Engineer: The target is the ferric uptake regulation protein from Bacteroidales: MWNKDNIKVSIKAKKAVIYQKKHGKACTGTELTLNLHCKHYKFILNMVNKEALDTLQKYGIHPSVQRIAIMDYLLKNHTHPTVDEVYVALCKVIPTLSKTTVYNTLRLFSDHGAALMLTIDEKKVCFDGVIVPHAHFMCKRCGKLFDVALPESLKDFLPAGSDFKVDEAHVYYKGVCKACAMEA

The starting design is a 67-residue minibinder: MREVIRFLRALGWRVRPTPDPNRVRAVSPDGVERTLERIPVGPDPSDSRDYIFKIDGRLLVIQVLPQ

This is the structural model for those sequences.
Amino acid sequence: MWNKDNIKVSIKAKKAVIYQKKHGKACTGTELTLNLHCKHYKFILNMVNKEALDTLQKYGIHPSVQRIAIMDYLLKNHTHPTVDEVYVALCKVIPTLSKTTVYNTLRLFSDHGAALMLTIDEKKVCFDGVIVPHAHFMCKRCGKLFDVALPESLKDFLPAGSDFKVDEAHVYYKGVCKACAMEA
Amino acid sequence: MREVIRFLRALGWRVRPTPDPNRVRAVSPDGVERTLERIPVGPDPSDSRDYIFKIDGRLLVIQVLPQ
Repeated sequence: MWNKDNIKVSIKAKKAVIYQKKHGKACTGTELTLNLHCKHYKFILNMVNKEALDTLQKYGIHPSVQRIAIMDYLLKNHTHPTVDEVYVALCKVIPTLSKTTVYNTLRLFSDHGAALMLTIDEKKVCFDGVIVPHAHFMCKRCGKLFDVALPESLKDFLPAGSDFKVDEAHVYYKGVCKACAMEA
Repeated sequence: MREVIRFLRALGWRVRPTPDPNRVRAVSPDGVERTLERIPVGPDPSDSRDYIFKIDGRLLVIQVLPQ
């Protein structure tokens, strides 16, 4: 099987730039990137987990290289990234990527329910690839965001009377985390 | 597709076209033979120079950029 933890690639073209050998483990999307320059074209090859494609299709989002890469990042990294953080991580692999494209893509994911747009921090918008119901805590001293379990008493705290079509609900906690409280 | 076939051959793949313009028959450098089927990309895949193929629970992503 050509995908047996490592991809070994040999490049024989006179204009070829990159040969990469991965050690001992299954390749993920960002573990192998090859650049090959030919007379008329630059080729960038990488491997990405199929889960990103499956998620886009589940939520009715037409795939593209940029959309797959951004979704793969969210599924691998539960760090509540900002647009800038996603851009910095992916601009090396996708040279045509812009911050505007990252923002529009993350908004598209949120609009289709494939990601959460978090407005808990007044200074910046963050995004979360974990869409299972849960709450968020922000420490006002260090600014870190934490995933917290949604209390049982809050699981169905929707408006009474069903006068509204509720598309999303968020529980935000703000305070001081244990680590910051102990640094006195 | 023609550029992608040349690119894969330069990387040691043995690639043959099929009657389906979205499929190629390919042998990877480590000898595994399979059919690579291109996933449609974007709202207008005819304008895209990007190629995405499904391979064994993964995606082979090829971006083609003019120099």

How does it sit on the target?

Analyst: The binder's fifth strand pairs with a target strand, with binder Leu59, Val61, Gln63 and Leu65 making backbone hydrogen bonds to target Val48, Asn46, Ile44 and Lys42, respectively. The binder's first helix covers target Phe43, and its fourth strand meets target Val65 and Ile68. These structures and all the binding changes are computational predictions, not observations.

Engineer: Does A10T favour binding or disfavour it?

Analyst: Neither, the prediction suggests. Binder Ala10, in the first helix, has no lasting contact, and threonine only grazes target Ile11. The backbone bond from binder Gly42 to target Pro63 is lost. The starting design remains the parent, the best design so far, on which each variant is built.

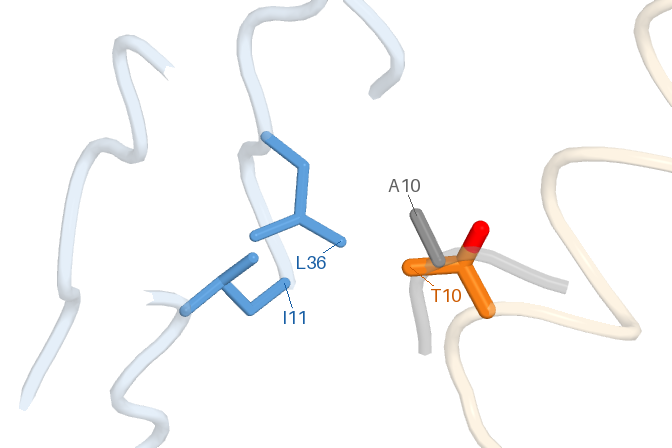
A10T near target Ile11 and Leu36, with the old side chain gray, the new one orange and target residues blue. Only one of the repeated predictions is pictured each time, with dashes for its possible hydrogen bonds; the text counts only contacts that most of the models share.

Engineer: Is the interaction likely to be reinforced by P40M?

Analyst: No, it is predicted to stay as it is, so the parent stands. Binder Pro40, in a loop, brushes target Pro63, while methionine finds no stable partner. The binder shifts, gaining some contacts and giving up others.

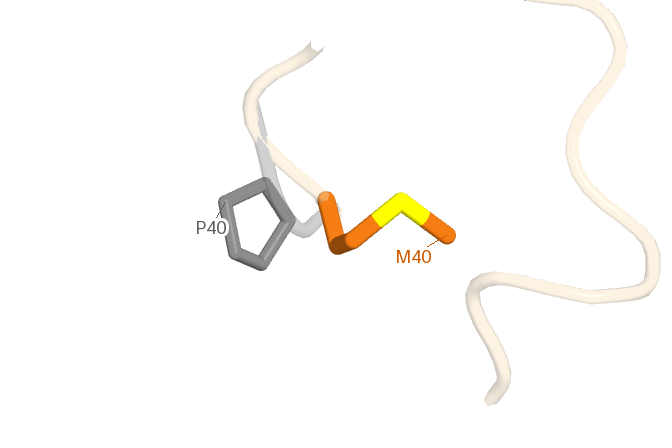
The P40M replacement, with no target residue close enough to be drawn.

Engineer: I'm tempted to drop L65F. Would that mean missing a better binder?

Analyst: Yes, it is predicted to bind better and becomes the parent. Like leucine, phenylalanine at this strand position bonds to the backbone of target Lys42 and lies against Lys42 and Pro95, but it also reaches target Ile44. The broad ring probably covers this largely nonpolar patch more fully.

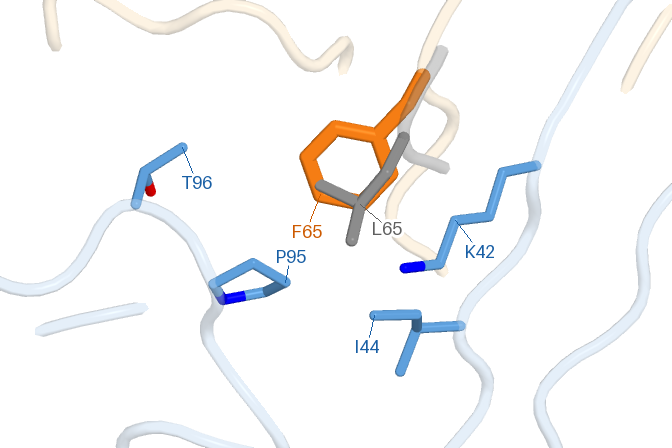
L65F among target Lys42, Ile44, Pro95 and Thr96.

Engineer: Does G42A favour binding or disfavour it?

Analyst: It favours it in the model, and joins L65F in the parent. This loop residue keeps its backbone bond to target Pro63, and the new methyl group meets target His62. Alanine is less flexible than glycine, so it may also steady the loop.

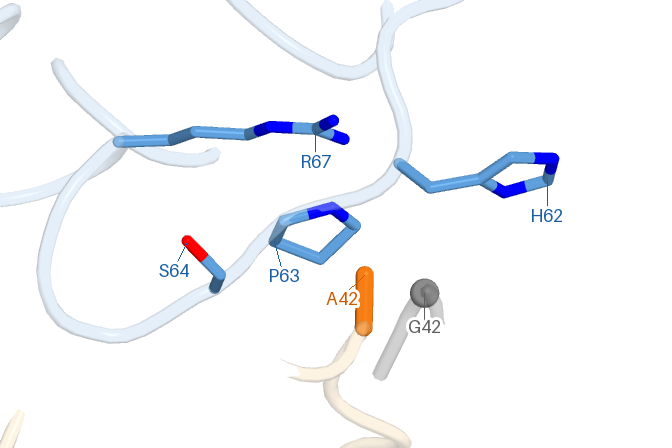
G42A beside target His62, Pro63, Ser64 and Arg67.

Engineer: Is P45Y likely to reinforce the interaction?

Analyst: No, it is predicted to undermine it. Binder Pro45 rests on target Thr101, whereas tyrosine holds no contact. Nearby, binder Asp44 loses the hydrogen bonds it makes in the parent to target Ser64 and the backbone of Val65 and Gln66. Proline's rigidity may help position this loop, and it stays.

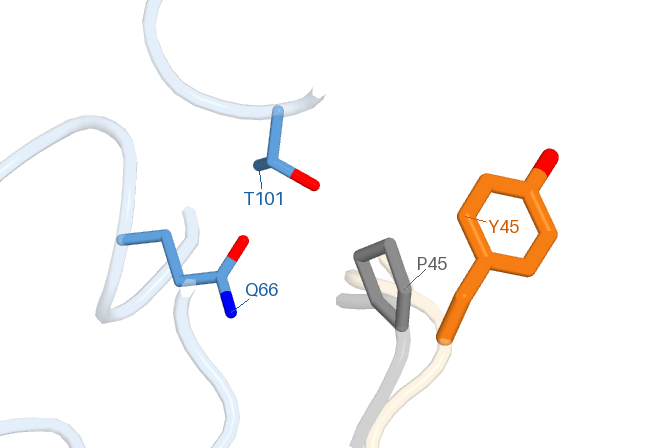
P45Y near target Gln66 and Thr101.

Engineer: Would dropping R6Y+I39L+Q67R from the panel mean missing a better binder?

Analyst: No, predicted binding is about the same, so the parent stands. In the helix, Tyr6 keeps arginine's contact with target Leu36 and adds Trp2 and Ile7. In the binder's loops, Leu39 only skims target Leu53, and Arg67 keeps its backbone bond but no longer nestles against target His40 and Tyr41. Gains and losses may cancel.

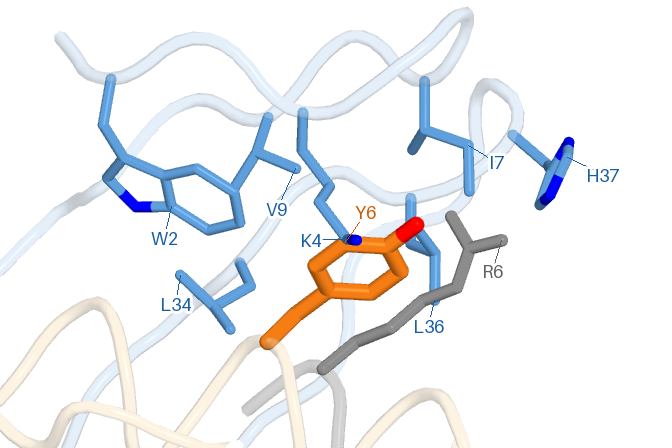
R6Y with target residues including Trp2, Ile7 and Leu36.

Engineer: Does D44S+I52S+V64K favour binding or disfavour it?

Analyst: It strongly disfavours predicted binding and is discarded. The model cannot place this variant reliably, so its contacts are unknown. In the parent, binder Asp44 bonds to the target's Ser64 to Gln66 stretch, while the binder's strand residues Ile52 and Val64 cover target Val65 and the Tyr41 and Phe43 rings, respectively. Shortening the aspartate or making those nonpolar residues polar could each hurt, but none is isolated.

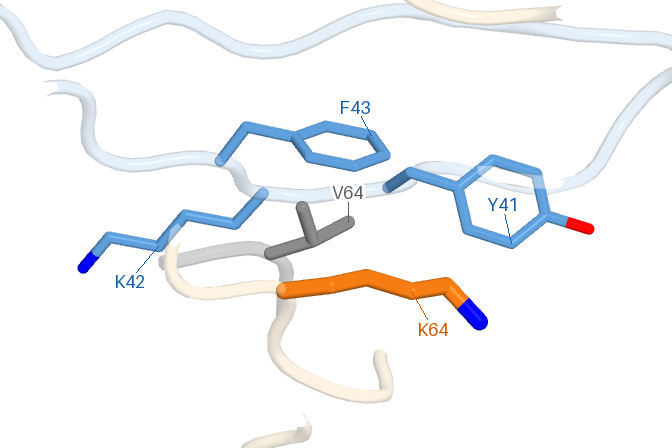
V64K beside target Tyr41, Lys42 and Phe43.

Engineer: Is the interaction likely to be reinforced by L59V?

Analyst: No, it is predicted to be severely undermined, so leucine stays. Binder Leu59 reaches from the pairing strand to target Val48, Lys50, Leu53 and Ile68. The shorter valine keeps the backbone bond but misses Ile68, and binder Asp44 loses its bonds to the target backbone. Valine probably fits this hydrophobic pocket less well.

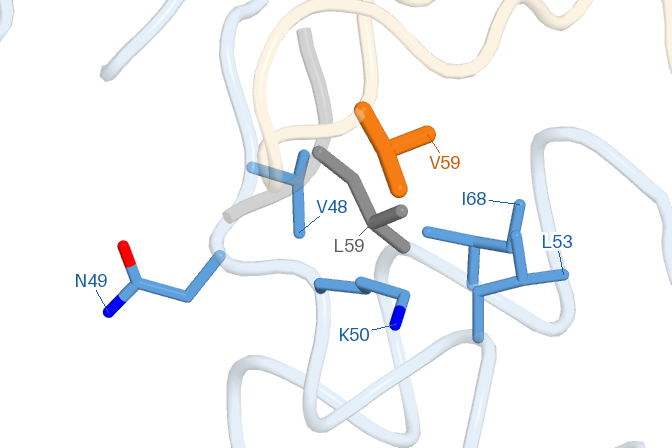
L59V among target Val48, Lys50, Leu53 and Ile68.

Engineer: I'm tempted to drop F65M. Would I miss a better binder?

Analyst: No, drop it; predicted binding falls steeply. Methionine still touches target Lys42 and Ile44 but loses Pro95, and contacts with target Leu45 and Val48 lapse further along the strand. Leucine reaches Pro95 without Ile44 in the starting design, so the ring's advantage may lie in spanning both.

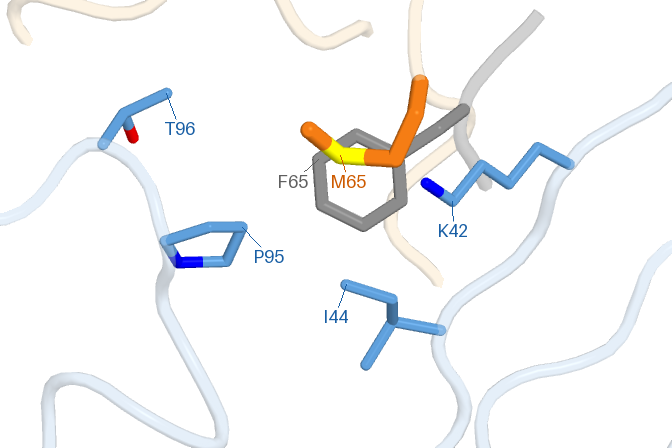
F65M with target Lys42, Ile44, Pro95 and Thr96.

Engineer: Does L59M favour binding or disfavour it?

Analyst: It strongly disfavours it in the model, and leucine stays. Methionine touches the same target residues, including Ile68, so its own contacts don't explain this. Elsewhere, binder Gln63 loses its bond to target Val93, and binder Phe65 leaves target Pro95. Taken with valine, this suggests that leucine's shape matters beyond its reach.

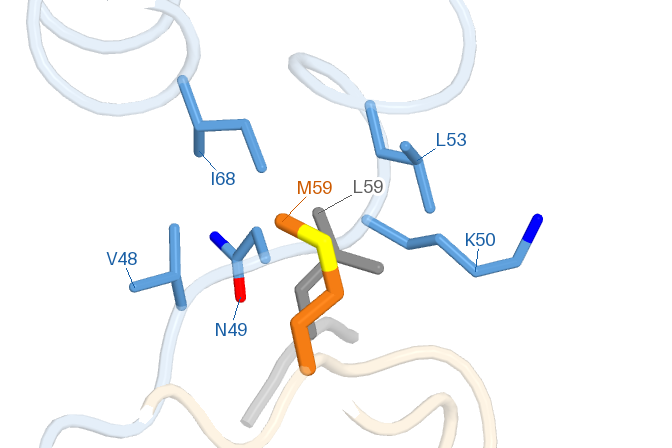
L59M among target Val48, Lys50, Leu53 and Ile68.

Engineer: Is S46A likely to reinforce the interaction?

Analyst: No, it is expected to weaken it, so serine stays. Binder Ser46, in the loop, forms a hydrogen bond with target Thr96. Alanine still touches that residue but lacks the hydroxyl, and the missing bond is the likely cost.

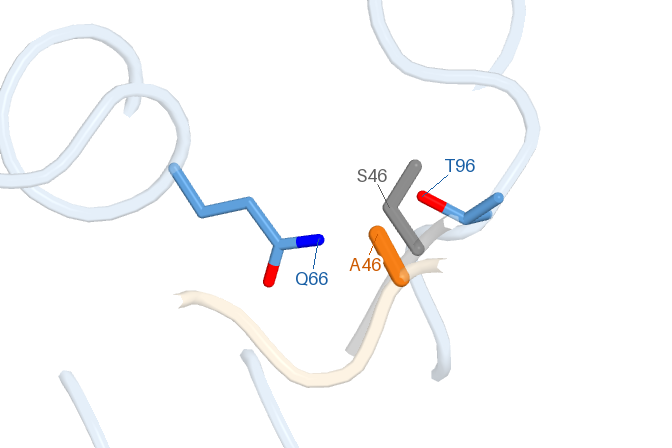
S46A near target Gln66 and Thr96.

Engineer: If I drop W13L+V32H+D50I, do I miss a better binder?

Analyst: No, drop it; computed binding declines sharply. In the binder's loops, Leu13 gains a contact with target Trp2, while position 32 still has no steady partner. On its fourth strand, Ile50 meets target Val65 as aspartate does. The binder shifts and its Asp44 loses its hydrogen bonds, which may explain the decline, though no single replacement can be blamed.

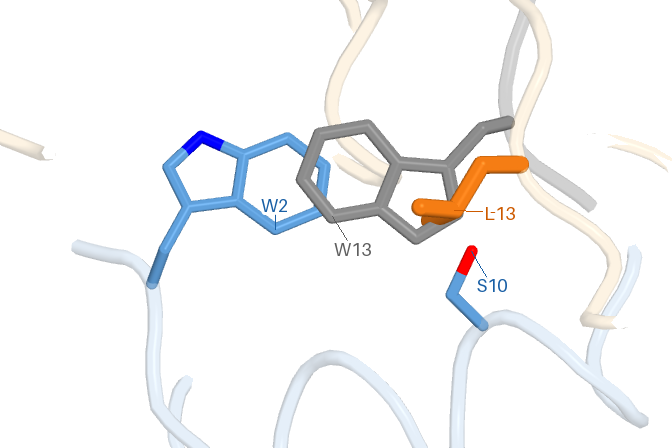
W13L near target Trp2 and Ser10, with the old binder laid onto the new pose.

Engineer: Does F7V favour binding or disfavour it?

Analyst: Neither, it seems from the prediction, so the parent keeps Phe7. That helix residue touches target Leu32, Leu34, Phe43 and Leu45. Valine retains only Phe43 and Leu45, suggesting that the ring's extra reach adds little.

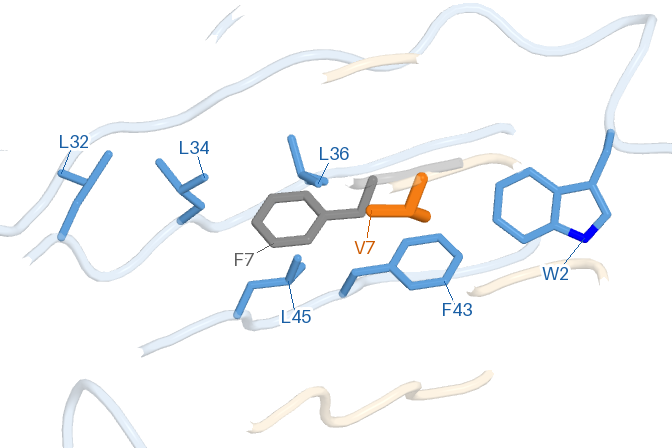
F7V with target residues including Leu32, Leu34, Phe43 and Leu45.

Engineer: Is the interaction likely to be reinforced by F7M+A10G+V61G?

Analyst: No, it is predicted to be undermined, and the parent stands. Binder Met7 trades target Leu32 and Leu34 for Trp2 and Leu36, while position 10 makes only glancing contact. Binder Gly61 keeps the strand pairing but loses valine's contacts with target Val48 and Val65. The binder shifts, and its Asp44 bonds disappear. Glycine may loosen both helix and strand, but the effects cannot be separated.

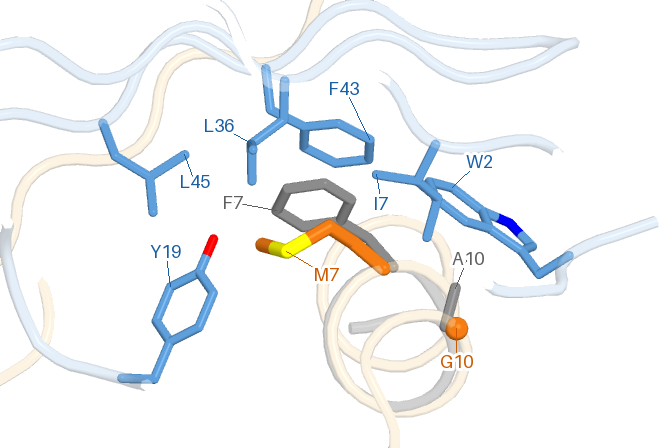
F7M and A10G near target Trp2, Ile7, Leu36, Phe43 and Leu45, with the old binder laid onto the new pose.

Engineer: I'm tempted to drop I52L+L60F+F65L. Would that lose a better binder?

Analyst: No, drop it; modelled binding is far weaker. Among these strand positions, 52 moves from target Val65 to Leu53, 60 stays against target Leu45 and Met47, and 65 loses target Pro95. The binder shifts, and its Leu59 leaves target Ile68. Undoing L65F plausibly contributes, though the other replacements may too.

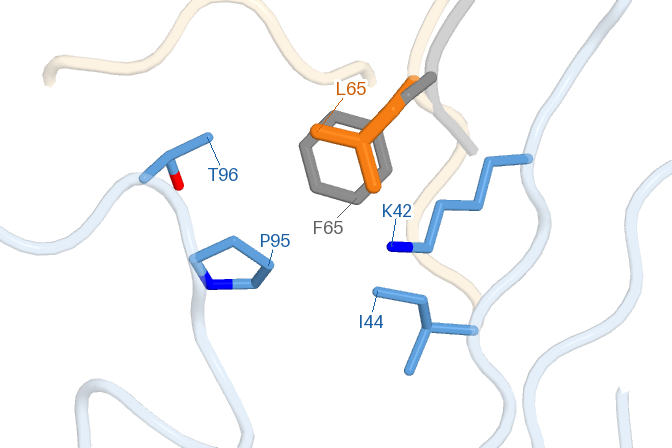
F65L with target Lys42, Ile44, Pro95 and Thr96.

Engineer: Does P29Y+V41L+V64I favour binding or disfavour it?

Analyst: It favours predicted binding and becomes the parent. In the binder's loops, position 29 has no lasting contact either way, while Leu41 settles against target Pro63, which valine only brushes. On the binder's strand, Ile64 keeps target Tyr41 but gives up Phe43, which binder Phe65 now touches. Better loop packing may help, but no replacement can be credited alone.

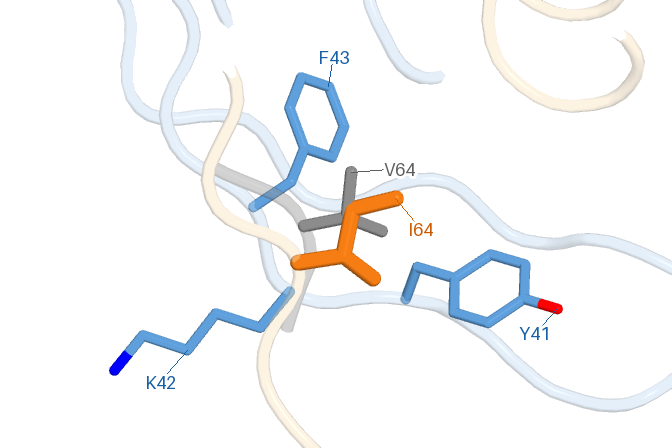
V64I beside target Tyr41, Lys42 and Phe43.

Engineer: Which design is best overall?

Analyst: The one carrying P29Y+V41L+G42A+V64I+L65F, which is predicted to bind far better than the start and has a confidently modelled interface: MREVIRFLRALGWRVRPTPDPNRVRAVSYDGVERTLERIPLAPDPSDSRDYIFKIDGRLLVIQIFPQ

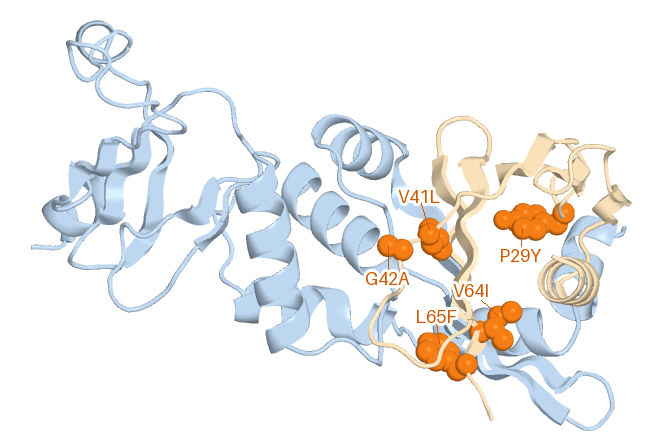
The final complex, with the target pale blue, the binder pale orange and side chains that differ from the start as orange spheres.

Engineer: What does this target want from a binder?

Analyst: The predictions favour a strand paired along target Lys42 to Val48, carrying well-fitted nonpolar side chains. That means leucine at binder position 59, among target Val48, Leu53 and Ile68, and phenylalanine at binder position 65, spanning target Ile44 and Pro95. They also favour a binder loop with a small Ala42, a rigid Pro45 and the Ser46 hydroxyl, probably supported by Asp44's hydrogen bonds. Binder Leu41 and Ile64 are favoured only as part of a group with Tyr29, while helix positions 6, 7 and 10 seem more tolerant.

They argue against valine or methionine at binder position 59, giving up the ring at 65, and disturbing that loop. Less certainly, since these come in combinations, they also discourage polar residues at 52 and 64 and glycine at 61.